# Side-chain replacements in an antibody Fv against a YraN family protein

Our target was a YraN family protein from Bacteroidota: MDYRLYEKHAAAYLRNNHCEVLAENYRRSRTQIDVVARKNGVLIVAEVKYRKHGGLPEGLISHGQKERIHREIGPLMVKYHCNEWQLLLFFYRAKSFVPEIIDLEC

We began with this antibody Fv: VH: QVQLVQSGAEVKKPGESVKVSCKASGYTFTRYGMHWVRQAPGQGLEWMGWIYSPDGTTQYNEKFKGRVTITADKSTSTAYMELSSLRSEDTAVYYCARLRGSGSYWGQGTTVTVSS VL: DIQMTQSPSSLSASVGDRVTITCKASQNINSYLAWYQQKPGKAPKLLISSANTRQSGVPSRFSGSGSGTDFTLTISSLQPEDFATYFCQQDYRFPYTFGQGTKVEIK

Modelled complex:
Amino acid sequence: MDYRLYEKHAAAYLRNNHCEVLAENYRRSRTQIDVVARKNGVLIVAEVKYRKHGGLPEGLISHGQKERIHREIGPLMVKYHCNEWQLLLFFYRAKSFVPEIIDLEC
Amino acid sequence: QVQLVQSGAEVKKPGESVKVSCKASGYTFTRYGMHWVRQAPGQGLEWMGWIYSPDGTTQYNEKFKGRVTITADKSTSTAYMELSSLRSEDTAVYYCARLRGSGSYWGQGTTVTVSS
Amino acid sequence: DIQMTQSPSSLSASVGDRVTITCKASQNINSYLAWYQQKPGKAPKLLISSANTRQSGVPSRFSGSGSGTDFTLTISSLQPEDFATYFCQQDYRFPYTFGQGTKVEIK
């Protein structure tokens, strides 16, 4: 199934939870972010992952990808007038559009 | 317990500079930005700017353009605000703060008096 | 910059009174508005975020309402510890800006 369906679902989920979705499929240099949103002064960076089967989401975002995302956080906070941030993983399994949402910096 | 502890009061002459420190404890310093806000005697609050310590990203209120510099030392969880070319109207209490989002925490304030 | 204008600048009230303070933004800020309480010699304390979300530990007599440009802080039954100055603040766009404050005094 098209991975973009889960990305669209994650964006819709954020909208339904009082977030302003600012960008989908954000690209800058070598960094790709699935959804950028904000809620008040909090920048929300959301990554979407899908696994047909399996357990923990560990290793679903590489150390290198995480580092590249972190380089964008400061500039994005300035661009979108935020002063705090969250990095969220939306994890989907087969036969479900009910994501497991994980704060990756907790 | 989140705490923001600021350096002590300063008395300055016009044209000098002041640097106020703000030491944070009780939370992961690099996870949150640090704001600086001042309050002149009997007046309201004025946002001066903000720093994101992991990469040093700053945003300043244009009112203070060229006179304010905000820095941070991650190893000591300390933020600094330096205001140069002081004028008498810079007399105020200066606060560091972690604003909104996950809560609001303020330092105790640092009184800076600029007089001839 | 977004100008935040509070009304009134001061008021006198008695314990038990209902107090209403308004804050007007010079442009739409959605619900990106906070209310702070400040007592003499102390740092401000956040009461309300996102226009109407009461912070943990803040008494239920404090409530916020509004969106867009017009916002209200209400204290339903004023208590002795509520005599203070109240500020609104927007975090919609940099620079973040505060209202000039409303001083609530004992009548």
């Amino acid at each position: 199934m098209d991975y973009r369906l889960y990305e669209k679902h994650a964006a819709a989920y954020l909208r339904n939870n009082h977030c302003e979705v600012l960008a989908e499929n954000y690209r800058r240099s070598r960094t790709q972010i699935d959804v950028v949103a904000r809620k008040n002064g909090v920048l929300i960076v959301a990554e979407v992952k899908y696994r047909k089967h399996g357990g923990l989401p560990e290793g679903l975002i590489s150390h290198g990808q995480k580092e590249r995302i972190h380089r964008e956080i400061g500039p994005l906070m300035v661009k979108y007038h935020c002063n705090e941030w969250q990095l969220l993983l939306f994890f989907y399994r087969a036969k479900s559009f009910v994501p497991e949402i994980i704060d990756l910096e907790c | 317990q989140v705490q923001l502890v600021q350096s002590g009061a300063e008395v300055k002459k016009p044209g000098e500079s002041v640097k106020v420190s703000c030491k944070a404890s009780g939370y992961t310093f690099t996870r949150y930005g640090m704001h600086w806000v001042r309050q002149a005697p009997g007046q309201g609050l004025e946002w001066m700017g903000w720093i994101y310590s992991p990469d040093g990203t700053t945003q300043y209120n244009e009112k203070f353009k060229g006179r304010v510099t905000i820095t941070a030392d991650k190893s000591t969880s300390t933020a600094y605000m330096e205001l140069s070319s002081l004028r008498s109207e810079d007399t105020a209490v200066y606060y560091c703060a972690r604003l909104r989002g996950s809560g609001s925490y303020w330092g105790q304030g640092t009184t800076v008096t600029v007089s001839s | 910059d977004i100008q935040m204008t509070q009304s009134p600048s001061s008021l006198s009230a008695s314990v038990g009174d209902r107090v209403t303070i308004t804050c007007k933004a010079s442009q739409n800020i959605n619900s990106y508005l906070a209310w702070y309480q400040q007592k003499p010699g102390k740092a401000p304390k956040l009461l309300i975020s996102s226009a109407n979300t009461r912070q943990s530990g803040v008494p239920s007599r404090f409530s916020g309402s509004g969106s867009g440009t017009d916002f209200t802080l209400t204290i339903s039954s004023l208590q002795p510890e509520d005599f203070a100055t109240y500020f609104c603040q927007q975090d919609y766009r940099f620079p973040y800006t505060f209202g000039q404050g409303t001083k609530v005094e004992i009548k």

Every structure and binding outcome here came from computational prediction, and none was measured in an experiment.

## H:Arg31Ile/L:Arg93Asn

The first candidate changed both the heavy (H:) and light (L:) chains, each numbered sequentially; residues without a prefix belong to the target. H:Arg31 in CDR-H1 lay against Trp85 and formed a salt bridge with Asp103, while L:Arg93 in CDR-L3 rested on His81.

Predicted binding was reduced. L:Asn93 still reached His81, but H:Ile31 only grazed the target, so the lost packing and charge pairing there were the likelier cause. The starting design remained the parent sequence, which changed only when a candidate surpassed it.

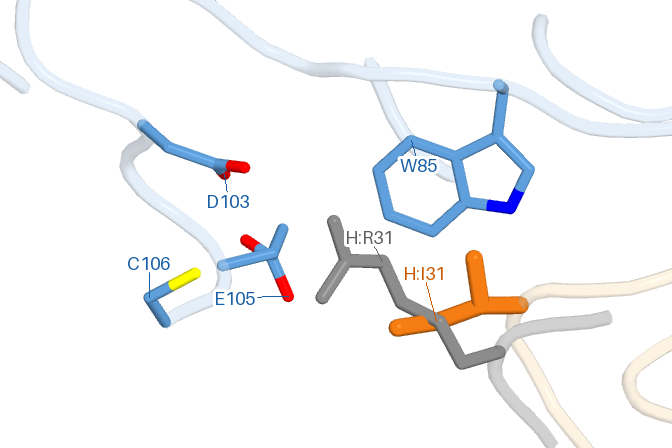
Here is H:Arg31Ile near Trp85 and Asp103, with the old side chain gray, the new one orange and target residues blue. Only one of the repeated predictions is pictured each time, with dashes for its possible hydrogen bonds; only those that persist from model to model count as bonds in the text.

## L:Asp91Ser/L:Tyr92Arg

Now consider two neighbors in CDR-L3. L:Asp91 hydrogen-bonded to the Gly41 backbone, and the backbone of L:Tyr92 bonded to Arg38.

The pair was predicted to be severely damaging. No reliable pose emerged, leaving no contacts to interpret. Added positive charge near Arg38 may have been repulsive.

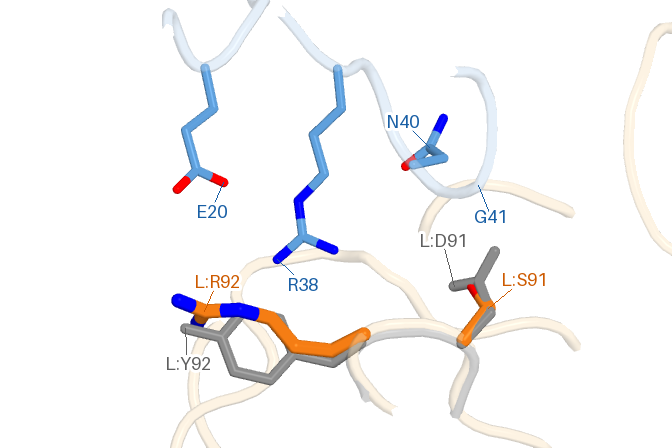
L:Asp91Ser/L:Tyr92Arg is overlaid on the earlier pose, beside Arg38, Asn40 and Gly41.

## L:Phe94Tyr

What about adding a single hydroxyl? L:Phe94 in CDR-L3 leaned on His81 and bonded to it through the backbone.

This candidate underperformed in silico. Tyrosine kept those contacts, touched Val78 and bonded to the Cys82 backbone. However, H:Trp50 lost its packing against Asn83, and L:Asp91 its bond to Gly41. Accommodating the hydroxyl apparently cost more nearby than it gained locally.

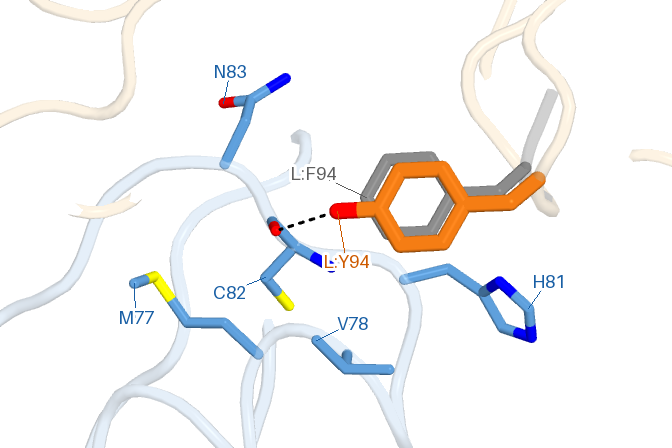
L:Phe94Tyr appears with Val78, His81 and Cys82.

## H:Thr57Asn/L:Tyr92Phe

H:Thr57 in CDR-H2 sat against Gly74 in a target helix, and L:Tyr92 made its backbone bond to Arg38.

These replacements were predicted to impair binding. H:Asn57 met Val78 instead, while L:Phe92 kept the backbone bond. H:Gly101 gained a backbone bond with Asn40, and L:Asp91 lost its bond to Gly41. Either the altered helix contact or the missing tyrosine hydroxyl could have mattered.

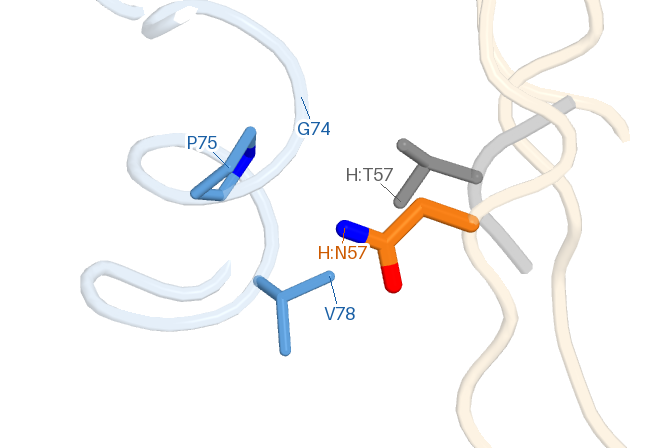
H:Thr57Asn is shown beside Gly74, Pro75 and Val78.

## H:Asp55Leu/L:Tyr32Asp

H:Asp55 in CDR-H2 only brushed Gly74 and Pro75. L:Tyr32 in CDR-L1 hydrogen-bonded to Glu20 and Arg38 and lay against Arg38 and Asn40.

Here predicted binding was reduced. H:Leu55 reached Arg71, and L:Asp32 formed a salt bridge with Arg38 but gave up Glu20 and Asn40. Elsewhere, the H:Arg31 salt bridge, the H:His35 bond to Asn83 and the L:Asp91 bond to Gly41 disappeared. The new charge pair probably could not cover these losses.

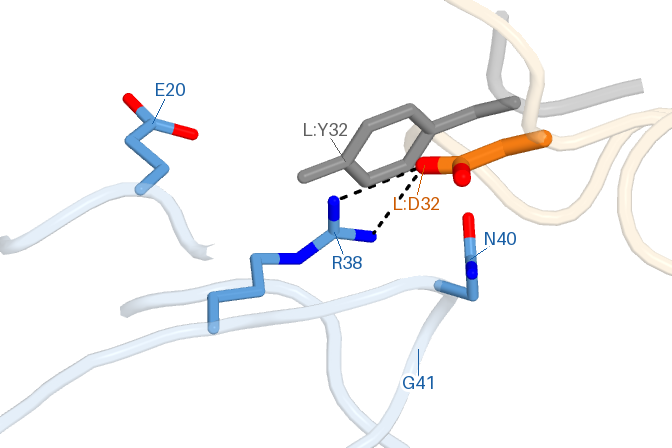
L:Tyr32Asp is drawn with Glu20, Arg38 and Asn40.

## L:Arg93Asp

Next came a charge reversal at L:Arg93, which rested on His81.

It was predicted to diminish binding sharply, and the complex could not be modelled with confidence. Aspartate's combination of short reach and negative charge may have suited this loop poorly, but there were no contacts to test that idea against.

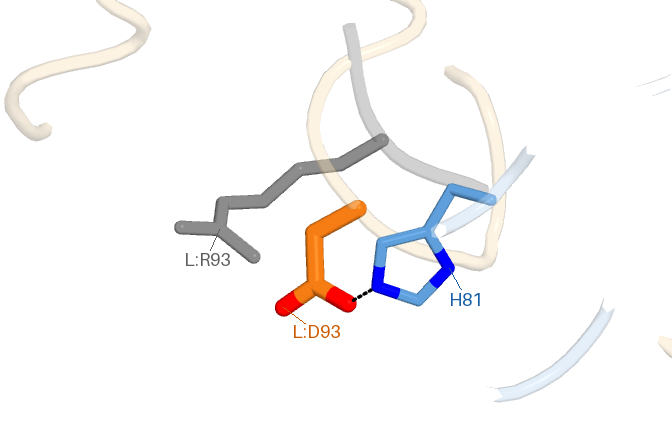
This view shows L:Arg93Asp and His81.

## H:His35Tyr/L:Tyr92Asp

H:His35 in CDR-H1 both touched and hydrogen-bonded to Asn83, while L:Tyr92 held Arg38 through its backbone.

The combination was predicted to be damaging. H:Tyr35 made no stable target contact, and L:Asp92 merely skimmed His81. New heavy-chain bonds formed to Asn83 and Glu84, but L:Tyr96 lost its bond to Asn83. The larger ring may have rearranged this polar cluster, although losing Arg38 was also a plausible cause.

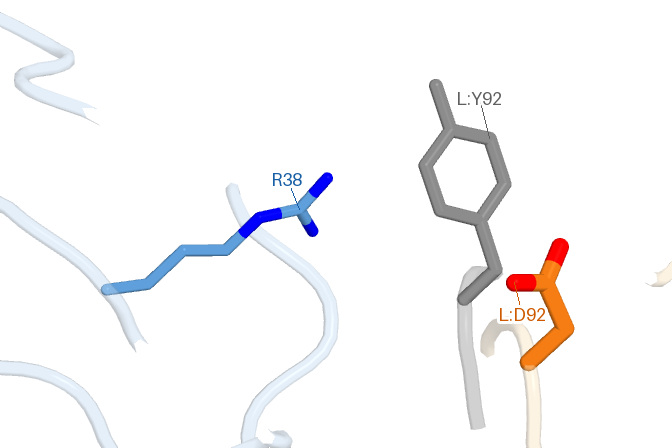
L:Tyr92Asp is pictured with Arg38.

## H:Gly101Phe/L:Ser50Thr

H:Gly101 in CDR-H3 had only glancing contact with Val42 and Glu84. L:Ser50 in CDR-L2 hydrogen-bonded to Asn40.

Predicted binding was essentially unchanged, and the parent sequence stayed. H:Phe101 settled on Val42, L:Thr50 kept the Asn40 bond and added packing, and H:Arg100 paired with Glu84. Losing the H:Arg31 salt bridge and the H:His35 bond may have offset those gains.

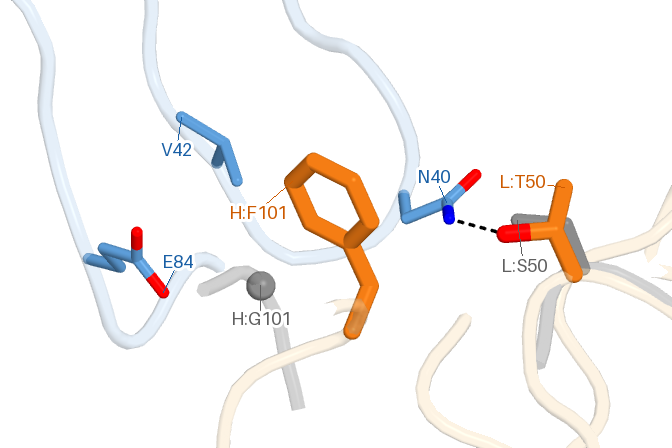
H:Gly101Phe/L:Ser50Thr appears with Asn40, Val42 and Glu84.

## L:Tyr32Glu

This candidate put glutamate in place of L:Tyr32, the ring that contacted Glu20, Arg38 and Asn40.

The replacement was predicted to be tolerated, with no clear gain, and was not kept. Like the earlier aspartate, it paired with Arg38 and lost the same bonds elsewhere, but it still lay against Asn40. Its extra reach may have helped, though the aspartate candidate also carried a second replacement.

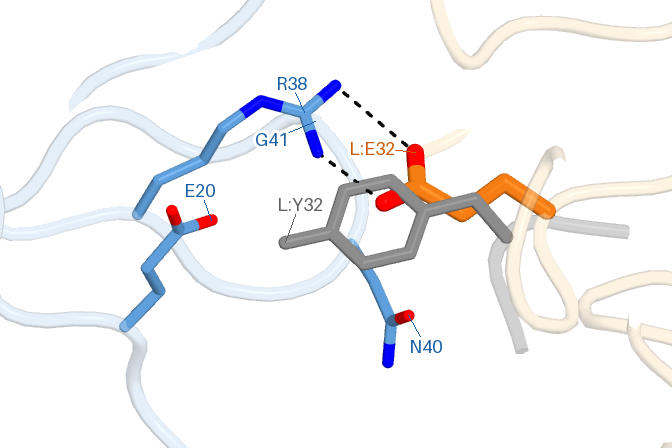
L:Tyr32Glu is seen among Glu20, Arg38 and Asn40.

## L:Ser50Lys

Here L:Ser50, the small hydrogen-bonding partner of Asn40, became a long, charged lysine.

The candidate underperformed the parent sequence in silico. Lysine hardly engaged His18 or Asn40, and the bonds from H:His35 and L:Asp91 went too. It seemed to surrender a useful contact without supplying another.

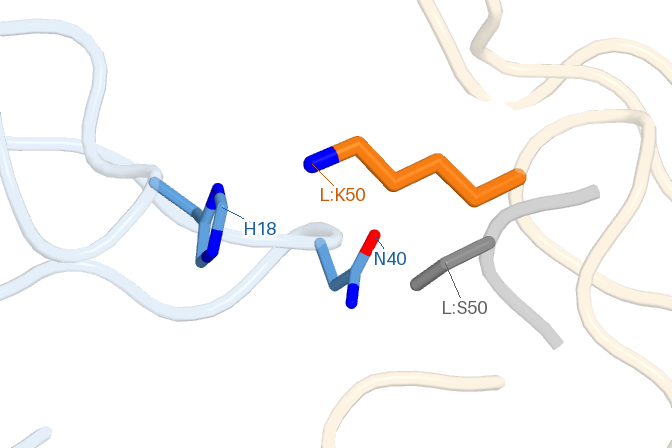
L:Ser50Lys is shown near His18 and Asn40.

## H:Gly33Phe/L:Tyr32Phe

Two phenylalanines came next. One replaced H:Gly33 in CDR-H1, which just brushed Asn83; the other removed the hydroxyl from L:Tyr32, the hydrogen-bonding partner of Glu20 and Arg38.

Predicted binding was greatly reduced. L:Phe32 retained only packing against Arg38. H:Phe33 contacted Met77 and Asn83 and made a backbone bond to the latter, but Asn83 lost its H:His35 bond and H:Trp50 packing. Crowding there, the missing hydroxyl, or both could have been responsible.

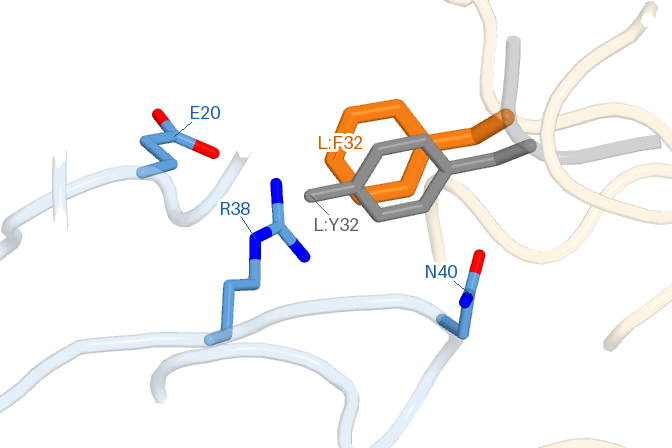
L:Tyr32Phe is drawn beside Glu20, Arg38 and Asn40.

## L:Asp91Asn

Now take an acid-to-amide swap at L:Asp91, which bonded to the Gly41 backbone.

This was predicted to improve binding, and the candidate became the parent sequence. L:Asn91 bonded to Asn40 instead. A neutral amide, able to both donate and accept hydrogen bonds, probably suited this target loop better than a charge. Notice that the gain came despite losing the H:Arg31 salt bridge and the H:His35 bond.

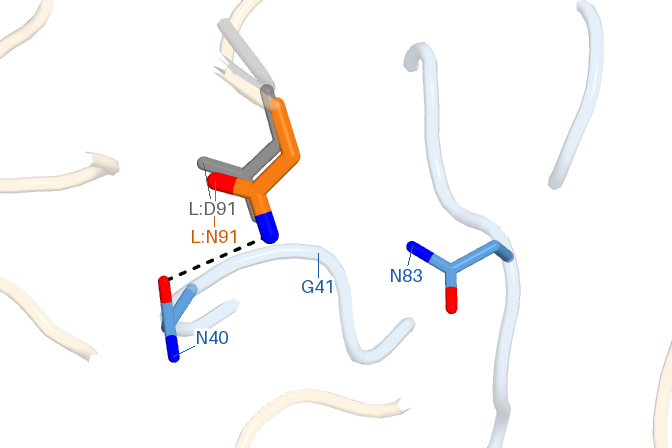
L:Asp91Asn appears with Asn40, Gly41 and Asn83.

## H:Asp55Trp/L:Tyr92Asp

In the new parent sequence, H:Asp55 still only skimmed Gly74 and Pro75, while L:Tyr92 lay against Arg38 as well as bonding to it.

The pair was predicted to impair binding severely, and no dependable pose was found. Aspartate at L:92 had now appeared in two unfavorable candidates, suggesting that the ring mattered, but neither isolated it.

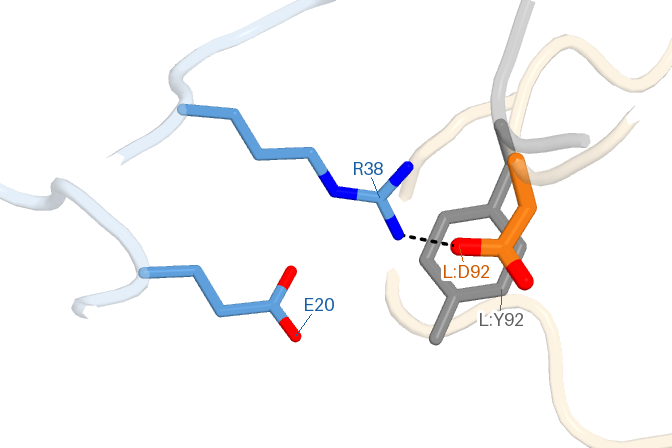
L:Tyr92Asp is shown with Glu20 and Arg38.

## L:Leu33Arg/L:Phe94Tyr

L:Leu33 in CDR-L1 had no lasting target contact, and L:Phe94 engaged His81.

This candidate underperformed by a wide margin in silico. L:Tyr94 kept His81, touched Val78 and bonded to the Met77 and Cys82 backbones, while L:Arg33 stayed off the target. Those contacts did not explain the drop. Position L:33 usually faces the antibody core, so a charge there may have disturbed the loop.

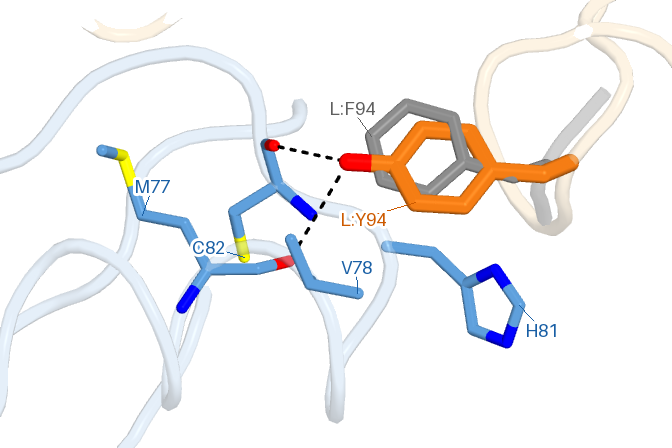
L:Phe94Tyr is pictured among Met77, Val78, His81 and Cys82.

## H:Leu99Asn/L:Arg93Glu

H:Leu99 in CDR-H3 lightly touched Asn83 and Glu84, and L:Arg93 rested on His81.

Together the replacements were predicted to be tolerated, without an advantage, and neither was carried forward. Both new residues kept much the same contacts. Positive charge at L:93 therefore seemed dispensable here; glutamate, longer than aspartate, may have preserved the packing while holding its charge farther out.

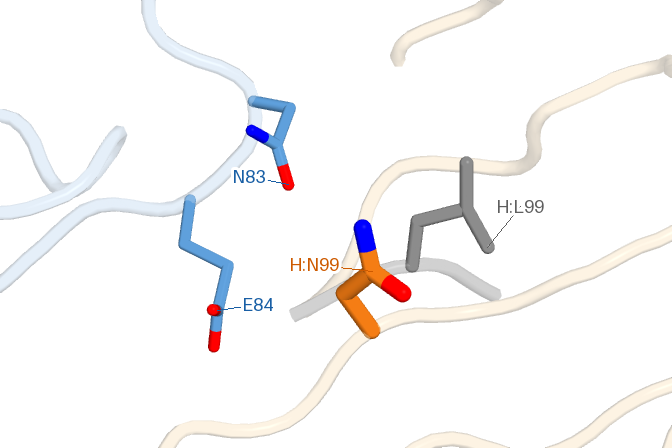
H:Leu99Asn is seen beside Asn83 and Glu84.

## H:Leu99Thr/L:Ser50Trp

This time H:Leu99, on the fringe of Asn83 and Glu84, became threonine, while L:Ser50, bonded to Asn40, became tryptophan.

The pair was predicted to boost binding and entered the parent sequence. L:Trp50 traded the hydrogen bond for packing against Lys39 and Asn40, while H:Thr99 remained marginal. H:His35 regained its Asn83 bond and L:Asn91 added one to the Asn40 backbone, though H:Trp50 left Val78. The broad indole surface plausibly helped, but its effect could not be separated from the threonine's.

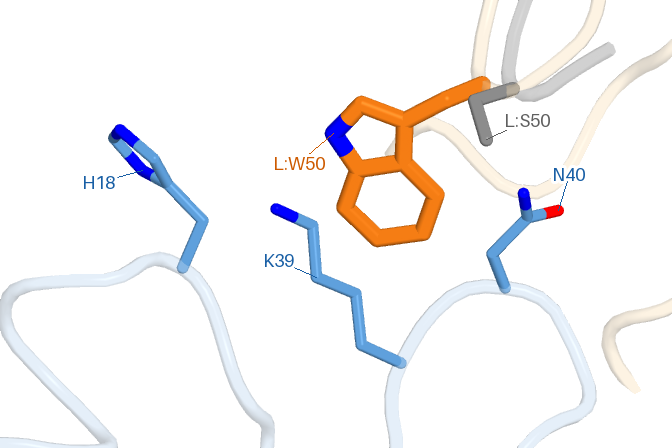
L:Ser50Trp appears with His18, Lys39 and Asn40.

## H:Tyr32Ser/H:Gly33Ala

Back in CDR-H1, H:Tyr32 by now only grazed Glu84, and H:Gly33 did the same to Asn83.

Predicted binding was improved, and both replacements were kept. H:Ser32 nestled against Glu84, and H:Ala33 against Asn83, with which it formed a backbone-to-backbone bond. H:Arg31 now bonded to the Trp85 backbone through its own backbone, while H:Trp50 recovered Val78 and bonded to the Cys82 backbone. Small side chains probably let the loop fit closely along the target, where the earlier phenylalanine at H:33 may have been too bulky.

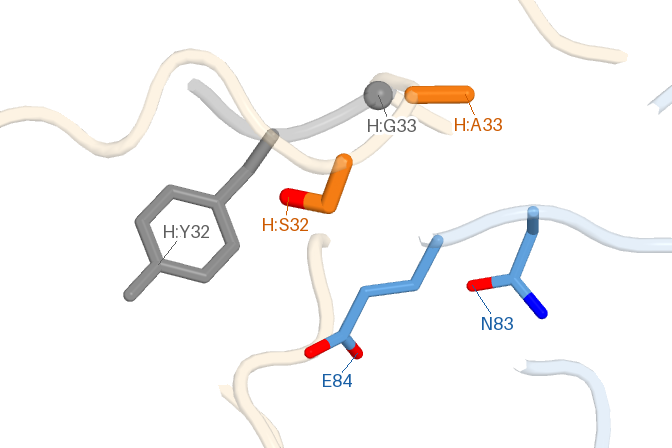
H:Tyr32Ser/H:Gly33Ala is shown with Asn83 and Glu84.

## H:Tyr32Ser/H:Gly33Ala/H:Leu99Thr/L:Ser50Trp/L:Asp91Asn

That candidate was the best overall. Its interface was modelled with confidence, and it far outperformed the starting design in silico.

Its sequence was: VH: QVQLVQSGAEVKKPGESVKVSCKASGYTFTRSAMHWVRQAPGQGLEWMGWIYSPDGTTQYNEKFKGRVTITADKSTSTAYMELSSLRSEDTAVYYCARTRGSGSYWGQGTTVTVSS VL: DIQMTQSPSSLSASVGDRVTITCKASQNINSYLAWYQQKPGKAPKLLISWANTRQSGVPSRFSGSGSGTDFTLTISSLQPEDFATYFCQQNYRFPYTFGQGTKVEIK

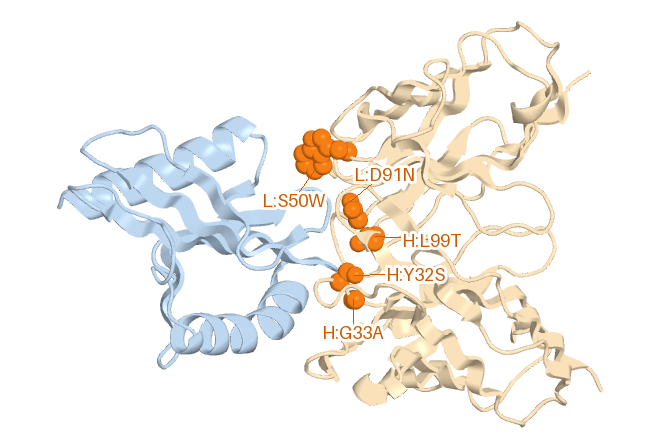
The whole final complex shows the target in pale blue, the binder in pale orange and the replaced side chains as orange spheres.

So what did this target want? The predictions favored a close polar fit around Asn83, Glu84 and Trp85. That meant small residues at H:32 and H:33, backbone bonds from H:Arg31, H:Ala33 and H:Gly101, and hydrogen bonds from H:His35, L:Tyr96 and, in the final model, H:Thr99. H:Arg31 also paired with Asp103, although that bridge came and went. Aromatic rings covered the adjoining surface, with H:Trp50 and H:Tyr52 on the helix around Met77 and L:Phe94 on His81.

Along Arg38, Lys39 and Asn40, the predictions favored a neutral amide at L:91, a broad ring at L:50 and tyrosines at L:92 and L:32, with glutamate tolerated at the latter.

They argued against lysine at L:50, aspartate at L:93 and tyrosine at L:94, each tested alone. Less certainly, because the evidence came from pairs, they disfavored large rings at H:33 and H:35, a charge at L:33, and replacing H:Arg31 or L:Tyr92. A new contact was no guarantee of better predicted binding, especially when others nearby were lost.